A binder for this site has to cover exposed hydrophobic side chains while also satisfying the charged residues that lie among and around them. The surface, mostly helical with a short stretch of strand, belongs to a cytotoxic translational repressor of a toxin-antitoxin stability system from Nostocales, and the binder was a nanobody. The structures and binding effects described here all came from computation, not experiment.

Target sequence: MSERYTLRIAKTAEKDLLDLRPKQYKQVVSKILSLQGHPRPQDYAALKGYQGGYRIDQGEYRILYTIDDDNKLVDVFRVGKRNDDEVYKNL

Starting nanobody, numbered sequentially rather than by an antibody scheme: QVQLQESGGGLVQAGGSLRLSCVASGRISSFSAMVWFRQAPGKERKFVAAILLSTTKYAESVKGRFTISRDNAKNTVHLQMNSLKPEDTAVYYCHSLDISTGKEYWGKGTQVTVSS

Folding the sequences together gives this model.
């Protein structure tokens, strides 16, 4: 039985989301919202060199986030194309 | 079902101000962006401003003059338009994308006319 996590979207990720076209926006936000019920979906992976950071994908986009199990908090902090180094910029 | 209704348009002299409102009659997810577009006669619909949670985005042509804001208690989005120019003359439309259904909702539009 999965527990519900609180979702926070950092200002950086909010700006990333507003740059998406409507169809990509819908798909990416729907994937982000799923983290509330399942913060570690089958496609998640830890970010190398970023403690507590994870990634999941939706189509050509990659979603970077952290998990705080003690506070039941998921914090999405970047969204960008998964084949573009820009998504890792300023980590 | 979501219905969007704009109000606050009208005729105003250049340099004046108007405040547009968009009221949503159904539930819109807090993670759905609310967007203003405008369409001048014979032109394509163009982006004006958007708000998602606390983050705003503006078309370059309106930065510093227009302010988008959101009143979650009243399920309303506002567009404060200051220093209006004749170029701002258009029908202004409110728009949202319902994340849960993928449906796009558009208001009927409100006319803004700026006379010189």
């Amino acid at each position: 039985m999965s527990e519900r996590y609180t979702l926070r979207i950092a200002k950086t990720a909010e700006k990333d989301l507003l740059d998406l076209r409507p169809k990509q926006y819908k798909q990416v936000v729907s994937k982000i919202l799923s983290l509330q019920g399942h913060p570690r979906p089958q496609d998640y992976a830890a970010l190398k060199g970023y403690q507590g950071g994870y990634r999941i994908d939706q189509g050509e986009y990659r979603i970077l986030y952290t998990i705080d199990d003690d506070n039941k908090l998921v914090d999405v902090f970047r969204v960008g194309k998964r084949n573009d180094d820009e998504v890792y910029k300023n980590l | 079902q979501v219905q969007l209704q704009e109000s606050g348009g009208g005729l105003v002299q250049a340099g004046g101000s108007l405040r547009l409102s968009c009221v949503a009659s159904g539930r819109i997810s807090s993670f759905s962006a609310m967007v203003w577009f405008r369409q001048a006669p014979g032109k394509e619909r163009k982006f004006v401003a958007a708000i998602l949670l606390s983050t705003t985005k503006y078309a370059e042509s309106v930065k510093g003059r227009f302010t988008i804001s959101r009143d979650n208690a009243k399920n309303t989005v506002h567009l404060q338009m200051n220093s209006l120019k004749p170029e701002d003359t258009a029908v202004y439309y409110c728009h949202s994308l319902d994340i849960s259904t993928g449906k796009e909702y558009w208001g009927k539009g409100t006319q803004v006319t700026v006379s010189s």

In the starting model, F31 of CDR1 lay against the target's L7, I9 and L33, and the backbones of F31 and A33 hydrogen-bonded to its Y25. CDR2 covered the region from I9 to D19 and also reached Y25, while CDR3 met the helix carrying Y25, K26 and V29. Every substitution was made in the nanobody, and each mutant was compared with the reference, meaning the best design up to that point.

The first mutant was L52Y/T56W, in CDR2. L52 had nestled among the target's L17, L18 and Y25, whereas T56 only grazed L18. Predicted affinity fell sharply. The mutant could not be placed reliably on the target. Two added aromatic rings may have been too bulky, though their effects could not be separated.

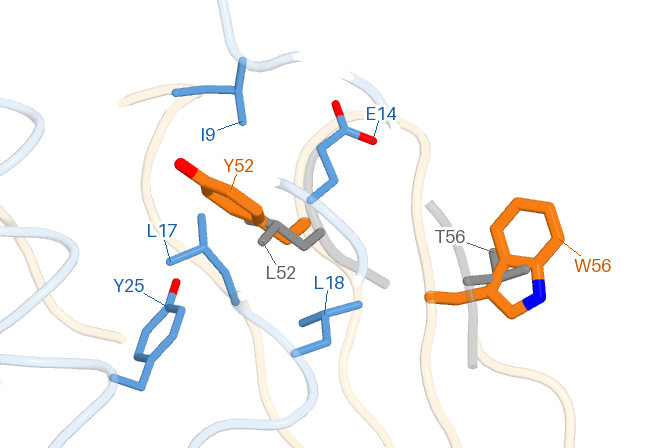
L52Y/T56W near target I9, E14, L17, L18 and Y25, with old side chains gray, new ones orange and target residues blue. Only one of the repeated predictions is pictured each time, with dashes for its possible hydrogen bonds; the text counts only contacts that most of the models share.

T56→S removed a methyl group from the threonine at the edge of the target's L18. This mutant came out ahead in the prediction and became the reference. The serine was just as peripheral, but nearby S54, which had bonded to the target's K11, now hydrogen-bonded to E14 through both backbone and side chain. The benefit was probably indirect, with the loop settling better against the glutamate.

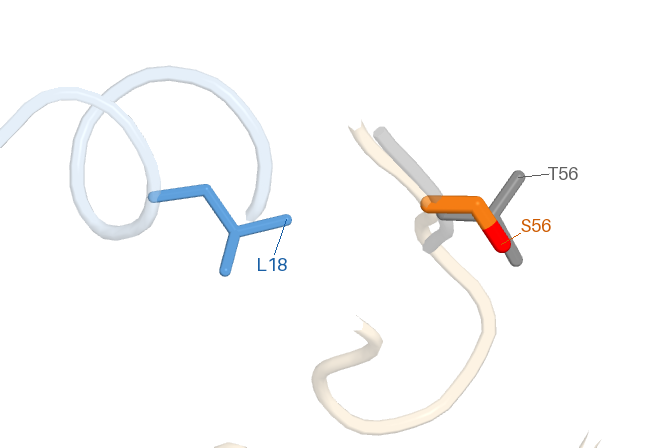
T56→S beside target L18.

L52→R put a long, charged side chain in place of the leucine touching the target's L17, L18 and Y25. It was predicted to weaken binding greatly. No dependable complex emerged, plausibly because a guanidinium group is costly to bury among nonpolar residues.

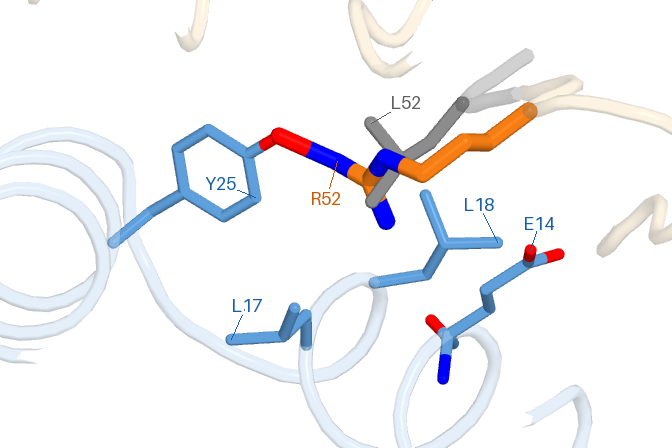
L52→R with target E14, L17, L18 and Y25.

I99P/E104D altered CDR3, where I99 lay across the target's Y25, V29 and S30 and E104 had no lasting partner. Predicted affinity increased, and both substitutions were carried forward. P99 retained only V29, but D104 formed a salt bridge with K26, the backbone of G102 bonded to the same lysine, and A33 and L97 closed against Y25. Proline may have stiffened the loop while the shorter acid reached the lysine more precisely, but neither was tested alone.

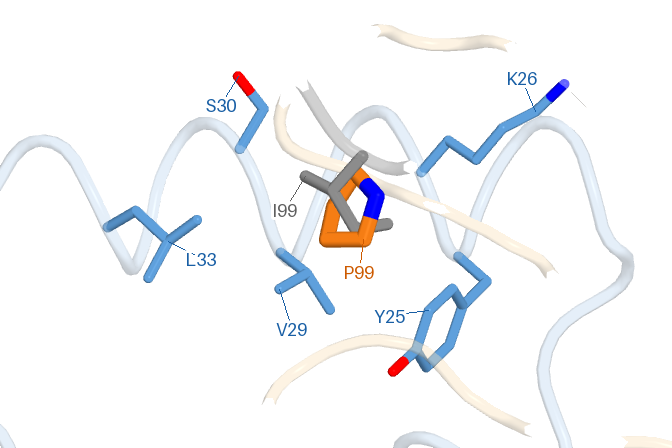
I99→P with target Y25, K26, V29, S30 and L33.

In S54L/P99S, the serine bonded to the target's E14 became leucine, and the proline resting on V29 became serine. The pair ranked lower. L54 preserved only the backbone bond to E14, while S99 touched K26, V29 and S30. Those wider contacts presumably did not repay the lost hydroxyl bond, the greater loop flexibility, or both.

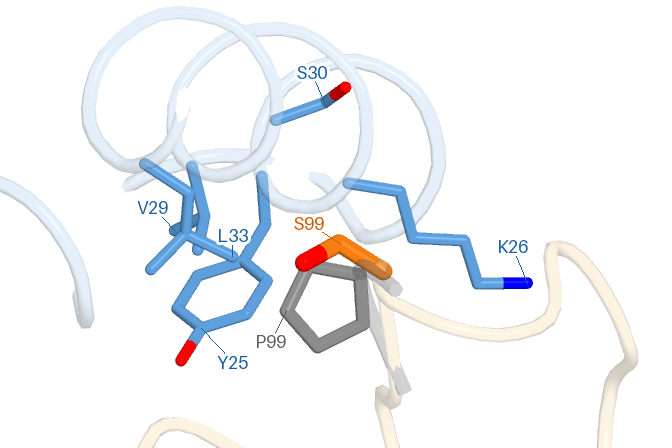
P99→S with target Y25, K26, V29, S30 and L33.

T55→N replaced a threonine that hydrogen-bonded to the target's E14 through backbone and side chain and leaned against E14, K15 and L18. Predicted affinity decreased. Asparagine kept the hydrogen bonds but no longer touched L18, while L97 picked up K26. The contacts gave no firm explanation, although an amide may fit beside E14 less neatly than a compact hydroxyl.

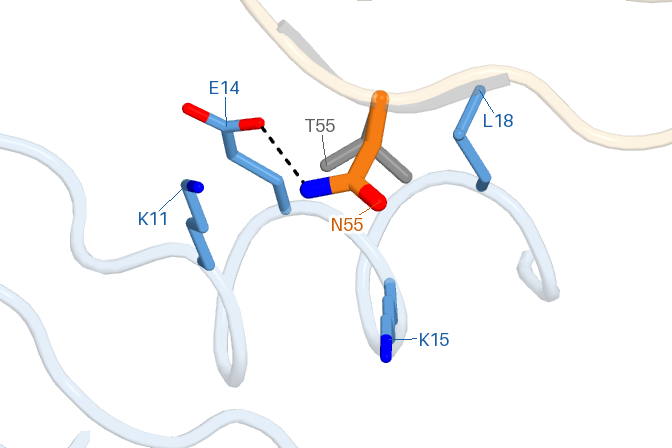
T55→N with target K11, E14, K15 and L18.

K57Y/G102N changed both loops. K57 lay along the target's L18, bonded to its backbone and formed a salt bridge with D19, while the backbone of G102 bonded to K26. The mutant came out far behind in the prediction, with no trustworthy binding geometry. Tyrosine cannot supply the charge that pairs with D19, and asparagine may have disturbed a backbone shape that glycine allowed. Either could have been responsible.

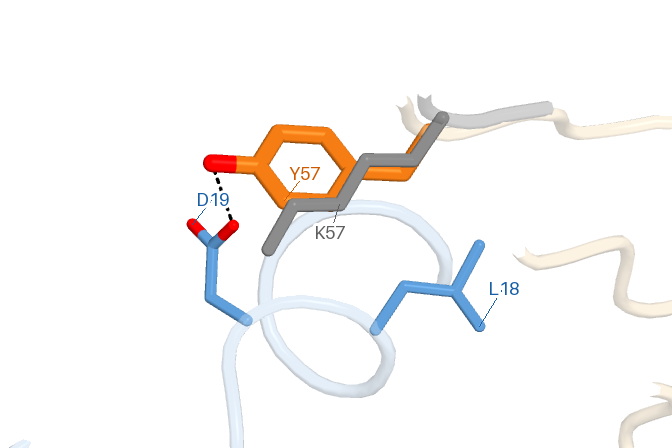
K57→Y with target L18 and D19.

K103→E reversed the charge of a CDR3 residue that only brushed the target's K26. Predicted affinity was essentially unchanged, and the reference kept its lysine. The glutamate remained equally marginal, suggesting that an opposite charge near K26 offers little unless it is positioned to pair with it.

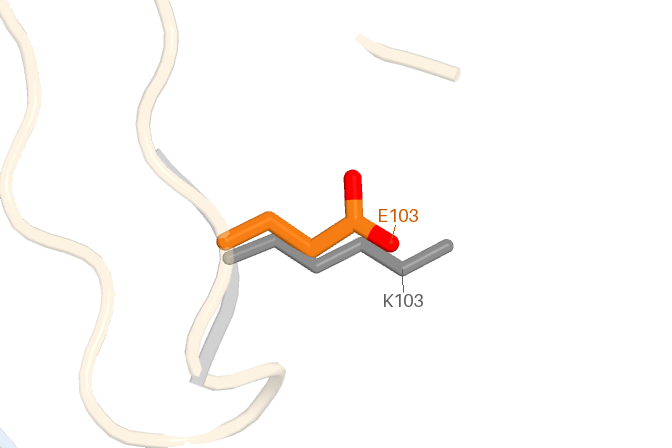
K103→E, with no target residue close enough to be drawn.

L52H/P99S replaced the leucine against the target's L17, L18 and Y25 together with the proline against V29. It ranked far lower, and its position on the target was uncertain. Since an earlier mutant with S99 had still formed a defined complex, suspicion fell mainly on the polar histidine ring in a hydrophobic setting.

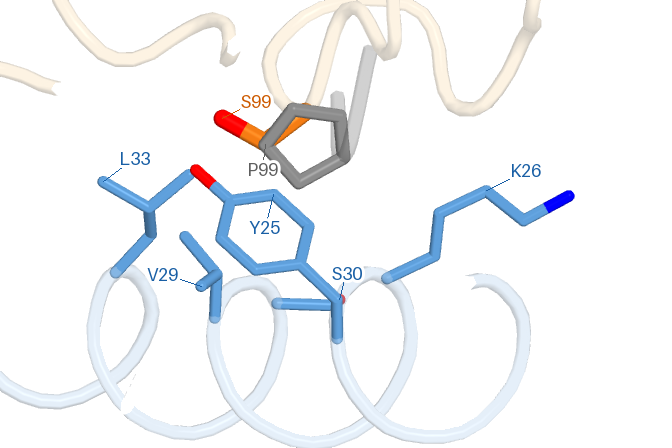
P99→S, laid onto the earlier design's pose, with target Y25, K26, V29, S30 and L33.

A33M/L97F enlarged two residues around the target's Y25. A33 touched that tyrosine and bonded to it through the backbone, and L97 contacted both it and P22. The combination was predicted to weaken binding. M33 reached L18, F97 reached K26, and F31 and P99 also gained contacts, but the backbone bond at position 33 disappeared, as did the links from G102 and D104 to K26. The extra bulk seemed to have bought packing at the expense of polar interactions.

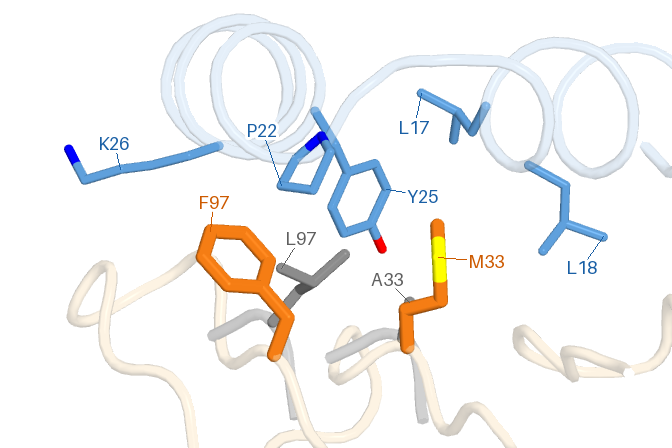
A33M/L97F with target L17, L18, P22, Y25 and K26.

A50P/T55Y changed an alanine that scarcely reached the target's L18 and the threonine that bonded to E14 and touched K15 and L18. Predicted affinity decreased steeply. P50 now pressed against L18 and L52 reached E14, but Y55 lacked the side-chain bond to E14, and K57 lost its packing against L18. Tyrosine probably held its hydroxyl too far out, and proline may also have strained the strand leading into CDR2.

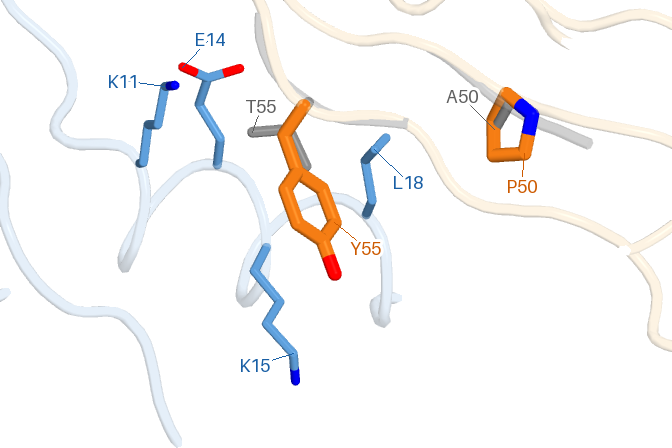
A50P/T55Y with target K11, E14, K15 and L18.

L52R/L53F replaced adjacent leucines, the first contacting the target's L17, L18 and Y25 and the second I9 and E14. The prediction put this mutant far behind, without a credible docked arrangement. R52 alone had done the same, so little could be learned about phenylalanine at 53.

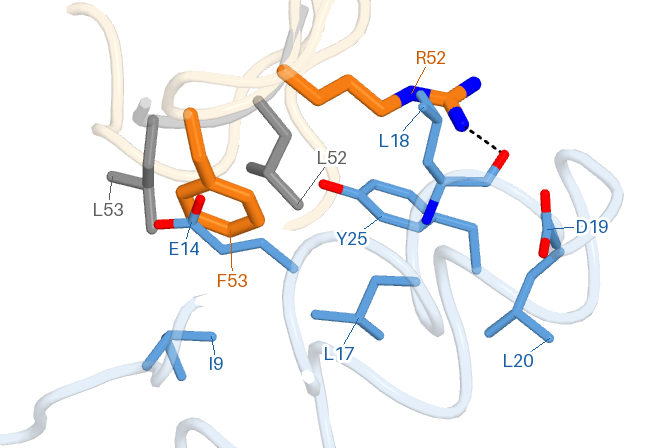
L52R/L53F with target I9, E14, L17, L18, D19, L20 and Y25.

L97→Y introduced an aromatic ring where leucine touched the target's P22 and Y25. It ranked about level with the reference and was not retained. The tyrosine lay along Y25, K26 and V29 and hydrogen-bonded to S30, but it gave up P22, while L52 lost Y25 and G102 lost its bond to K26. The gains and losses apparently cancelled.

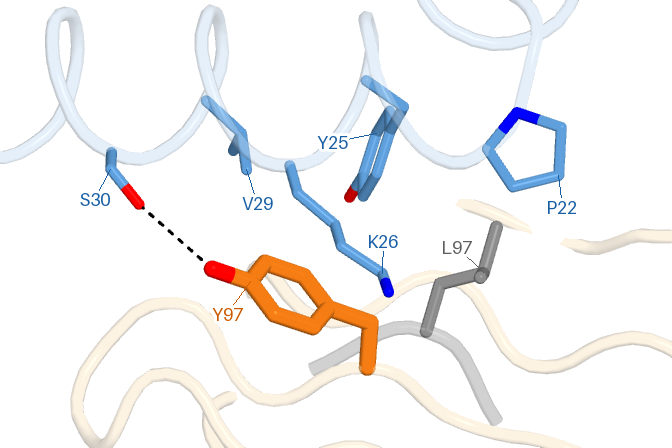
L97→Y with target P22, Y25, K26, V29 and S30.

L52→Y was then made on its own, again replacing the leucine among the target's L17, L18 and Y25. Predicted affinity fell a long way. This time a complex could be modelled, in which Y52 kept those partners and added E14, and the backbone of S54 bonded to K11. The contacts alone did not account for the drop, but a large, polar-tipped ring may sit poorly in a space suited to leucine.

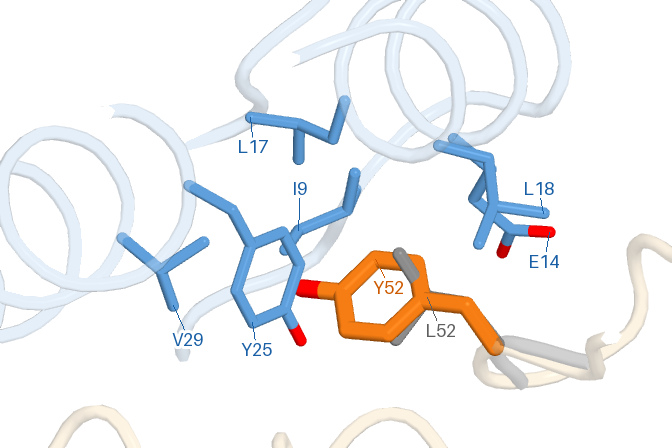
L52→Y with target I9, E14, L17, L18, Y25 and V29.

L52→Q offered the same target residues, L17, L18 and Y25, a neutral side chain much closer to leucine in size. It ranked far lower and gave no convincing complex. Neither charge nor ring bulk could therefore explain all the results at 52. Every replacement had brought in a polar group and given up leucine's shape, suggesting a need for a snug, nonpolar fit.

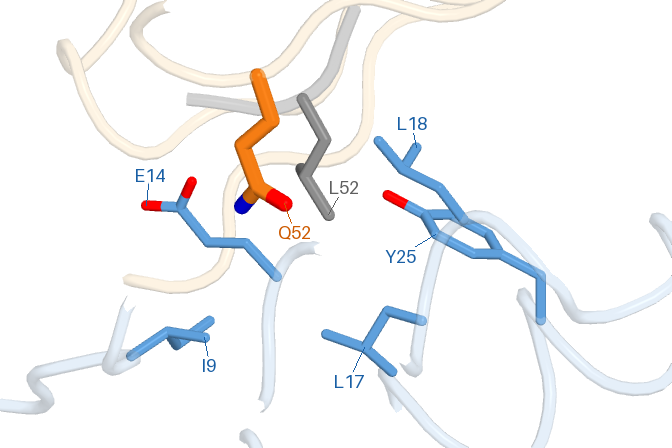
L52→Q with target I9, E14, L17, L18 and Y25.

L97→V shortened the side chain facing the target's P22 and Y25. Predicted affinity hardly moved, and leucine stayed. Valine kept both partners and added K26, and P99 reached Y25, although A33 lost its backbone bond to that tyrosine. With both valine and tyrosine tolerated, position 97 looked adaptable, which hinted that M33 had contributed to the decline of A33M/L97F.

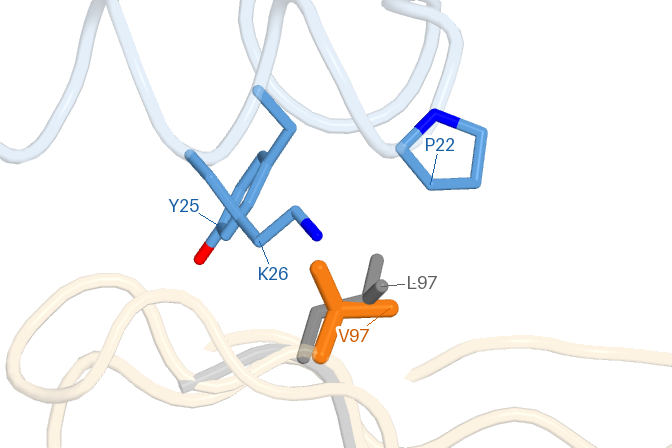
L97→V with target P22, Y25 and K26.

S54→Y exchanged the small hydroxyl residue bonded to the target's E14 for a much larger one. The mutant came out behind in the prediction. L52 gained contact with E14, but Y54, like L54 before it, kept only the backbone bond. What seemed to matter was a hydroxyl close enough to the main chain for both to engage the glutamate.

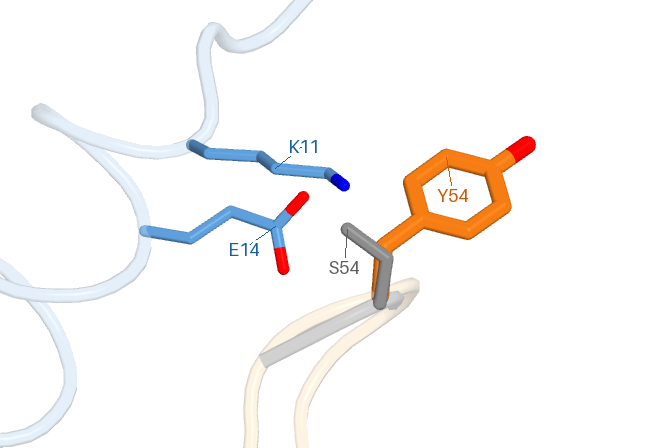
S54→Y with target K11 and E14.

P99A/D104I replaced the proline against the target's V29 and the aspartate paired with K26. It was predicted to weaken binding substantially. A99 still touched V29, whereas I104 found no stable partner. The missing salt bridge was the obvious suspect, though losing proline's rigidity may have added to the cost.

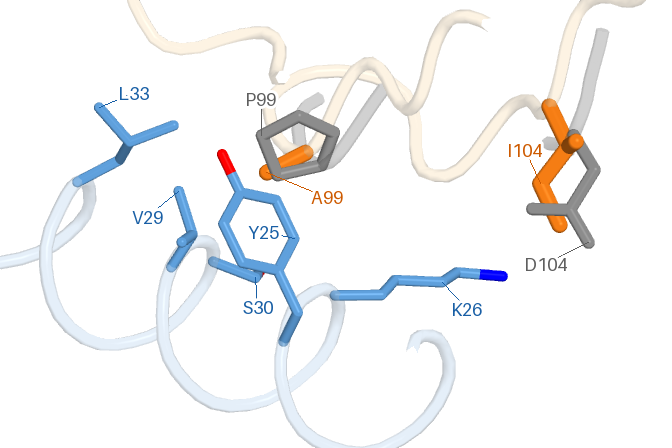
P99A/D104I with target Y25, K26, V29, S30 and L33.

F31Y/T55S added a hydroxyl to the ring lying on the target's L7, I9 and L33 and took a methyl from the threonine contacting E14, K15 and L18. Predicted affinity rose, and this mutant became the reference. Y31 preserved the ring's contacts and the backbone bond to Y25. S55 released K15 and L18 but kept its hydrogen bonds to E14. No new contact explained the gain, and neither substitution could be credited alone. The result did suggest that losing L18 was not the whole problem with N55, and that a small hydroxyl residue suited this position.

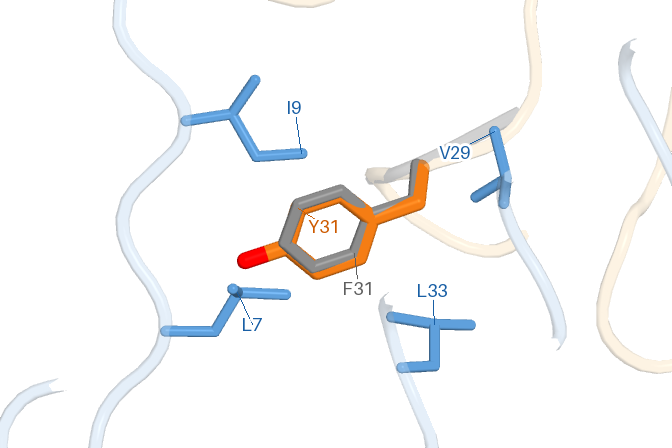
F31→Y with target L7, I9, V29 and L33.

That mutant was the best design overall, carrying F31Y/T55S/T56S/I99P/E104D. It ranked far higher than the starting nanobody, and its interface was predicted with confidence.

Final sequence: QVQLQESGGGLVQAGGSLRLSCVASGRISSYSAMVWFRQAPGKERKFVAAILLSSSKYAESVKGRFTISRDNAKNTVHLQMNSLKPEDTAVYYCHSLDPSTGKDYWGKGTQVTVSS

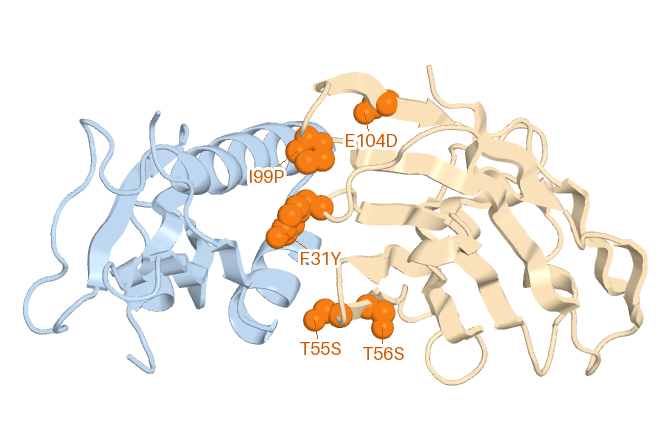
The whole final complex, with the target pale blue, the nanobody pale orange and side chains that differ from the start as orange spheres.

For this target, the predictions favored a closely fitted hydrophobic center flanked by precise polar contacts. The clearest preference was for leucine at nanobody position 52, against the target's L17, L18 and Y25. Charged, polar and aromatic replacements there were all strongly disfavored. An aromatic ring at 31 covered the target's L7, I9 and L33, with L53 adjoining I9, and a small alanine at 33 accompanied the backbone bonds to Y25.

The target's E14 was best served by short hydroxyl side chains at 54 and 55, helped by serine at 56, and larger residues at 54 or 55 were best avoided. The favored designs also paired K57 with the target's D19, and D104 and the backbone of G102 with its K26, while P99 rested on V29, although the evidence for these came from double mutants. Positions 97 and 103 allowed more freedom. Added bulk brought no predicted benefit when it displaced a well-placed hydrogen bond or salt bridge, even where it touched more of the target.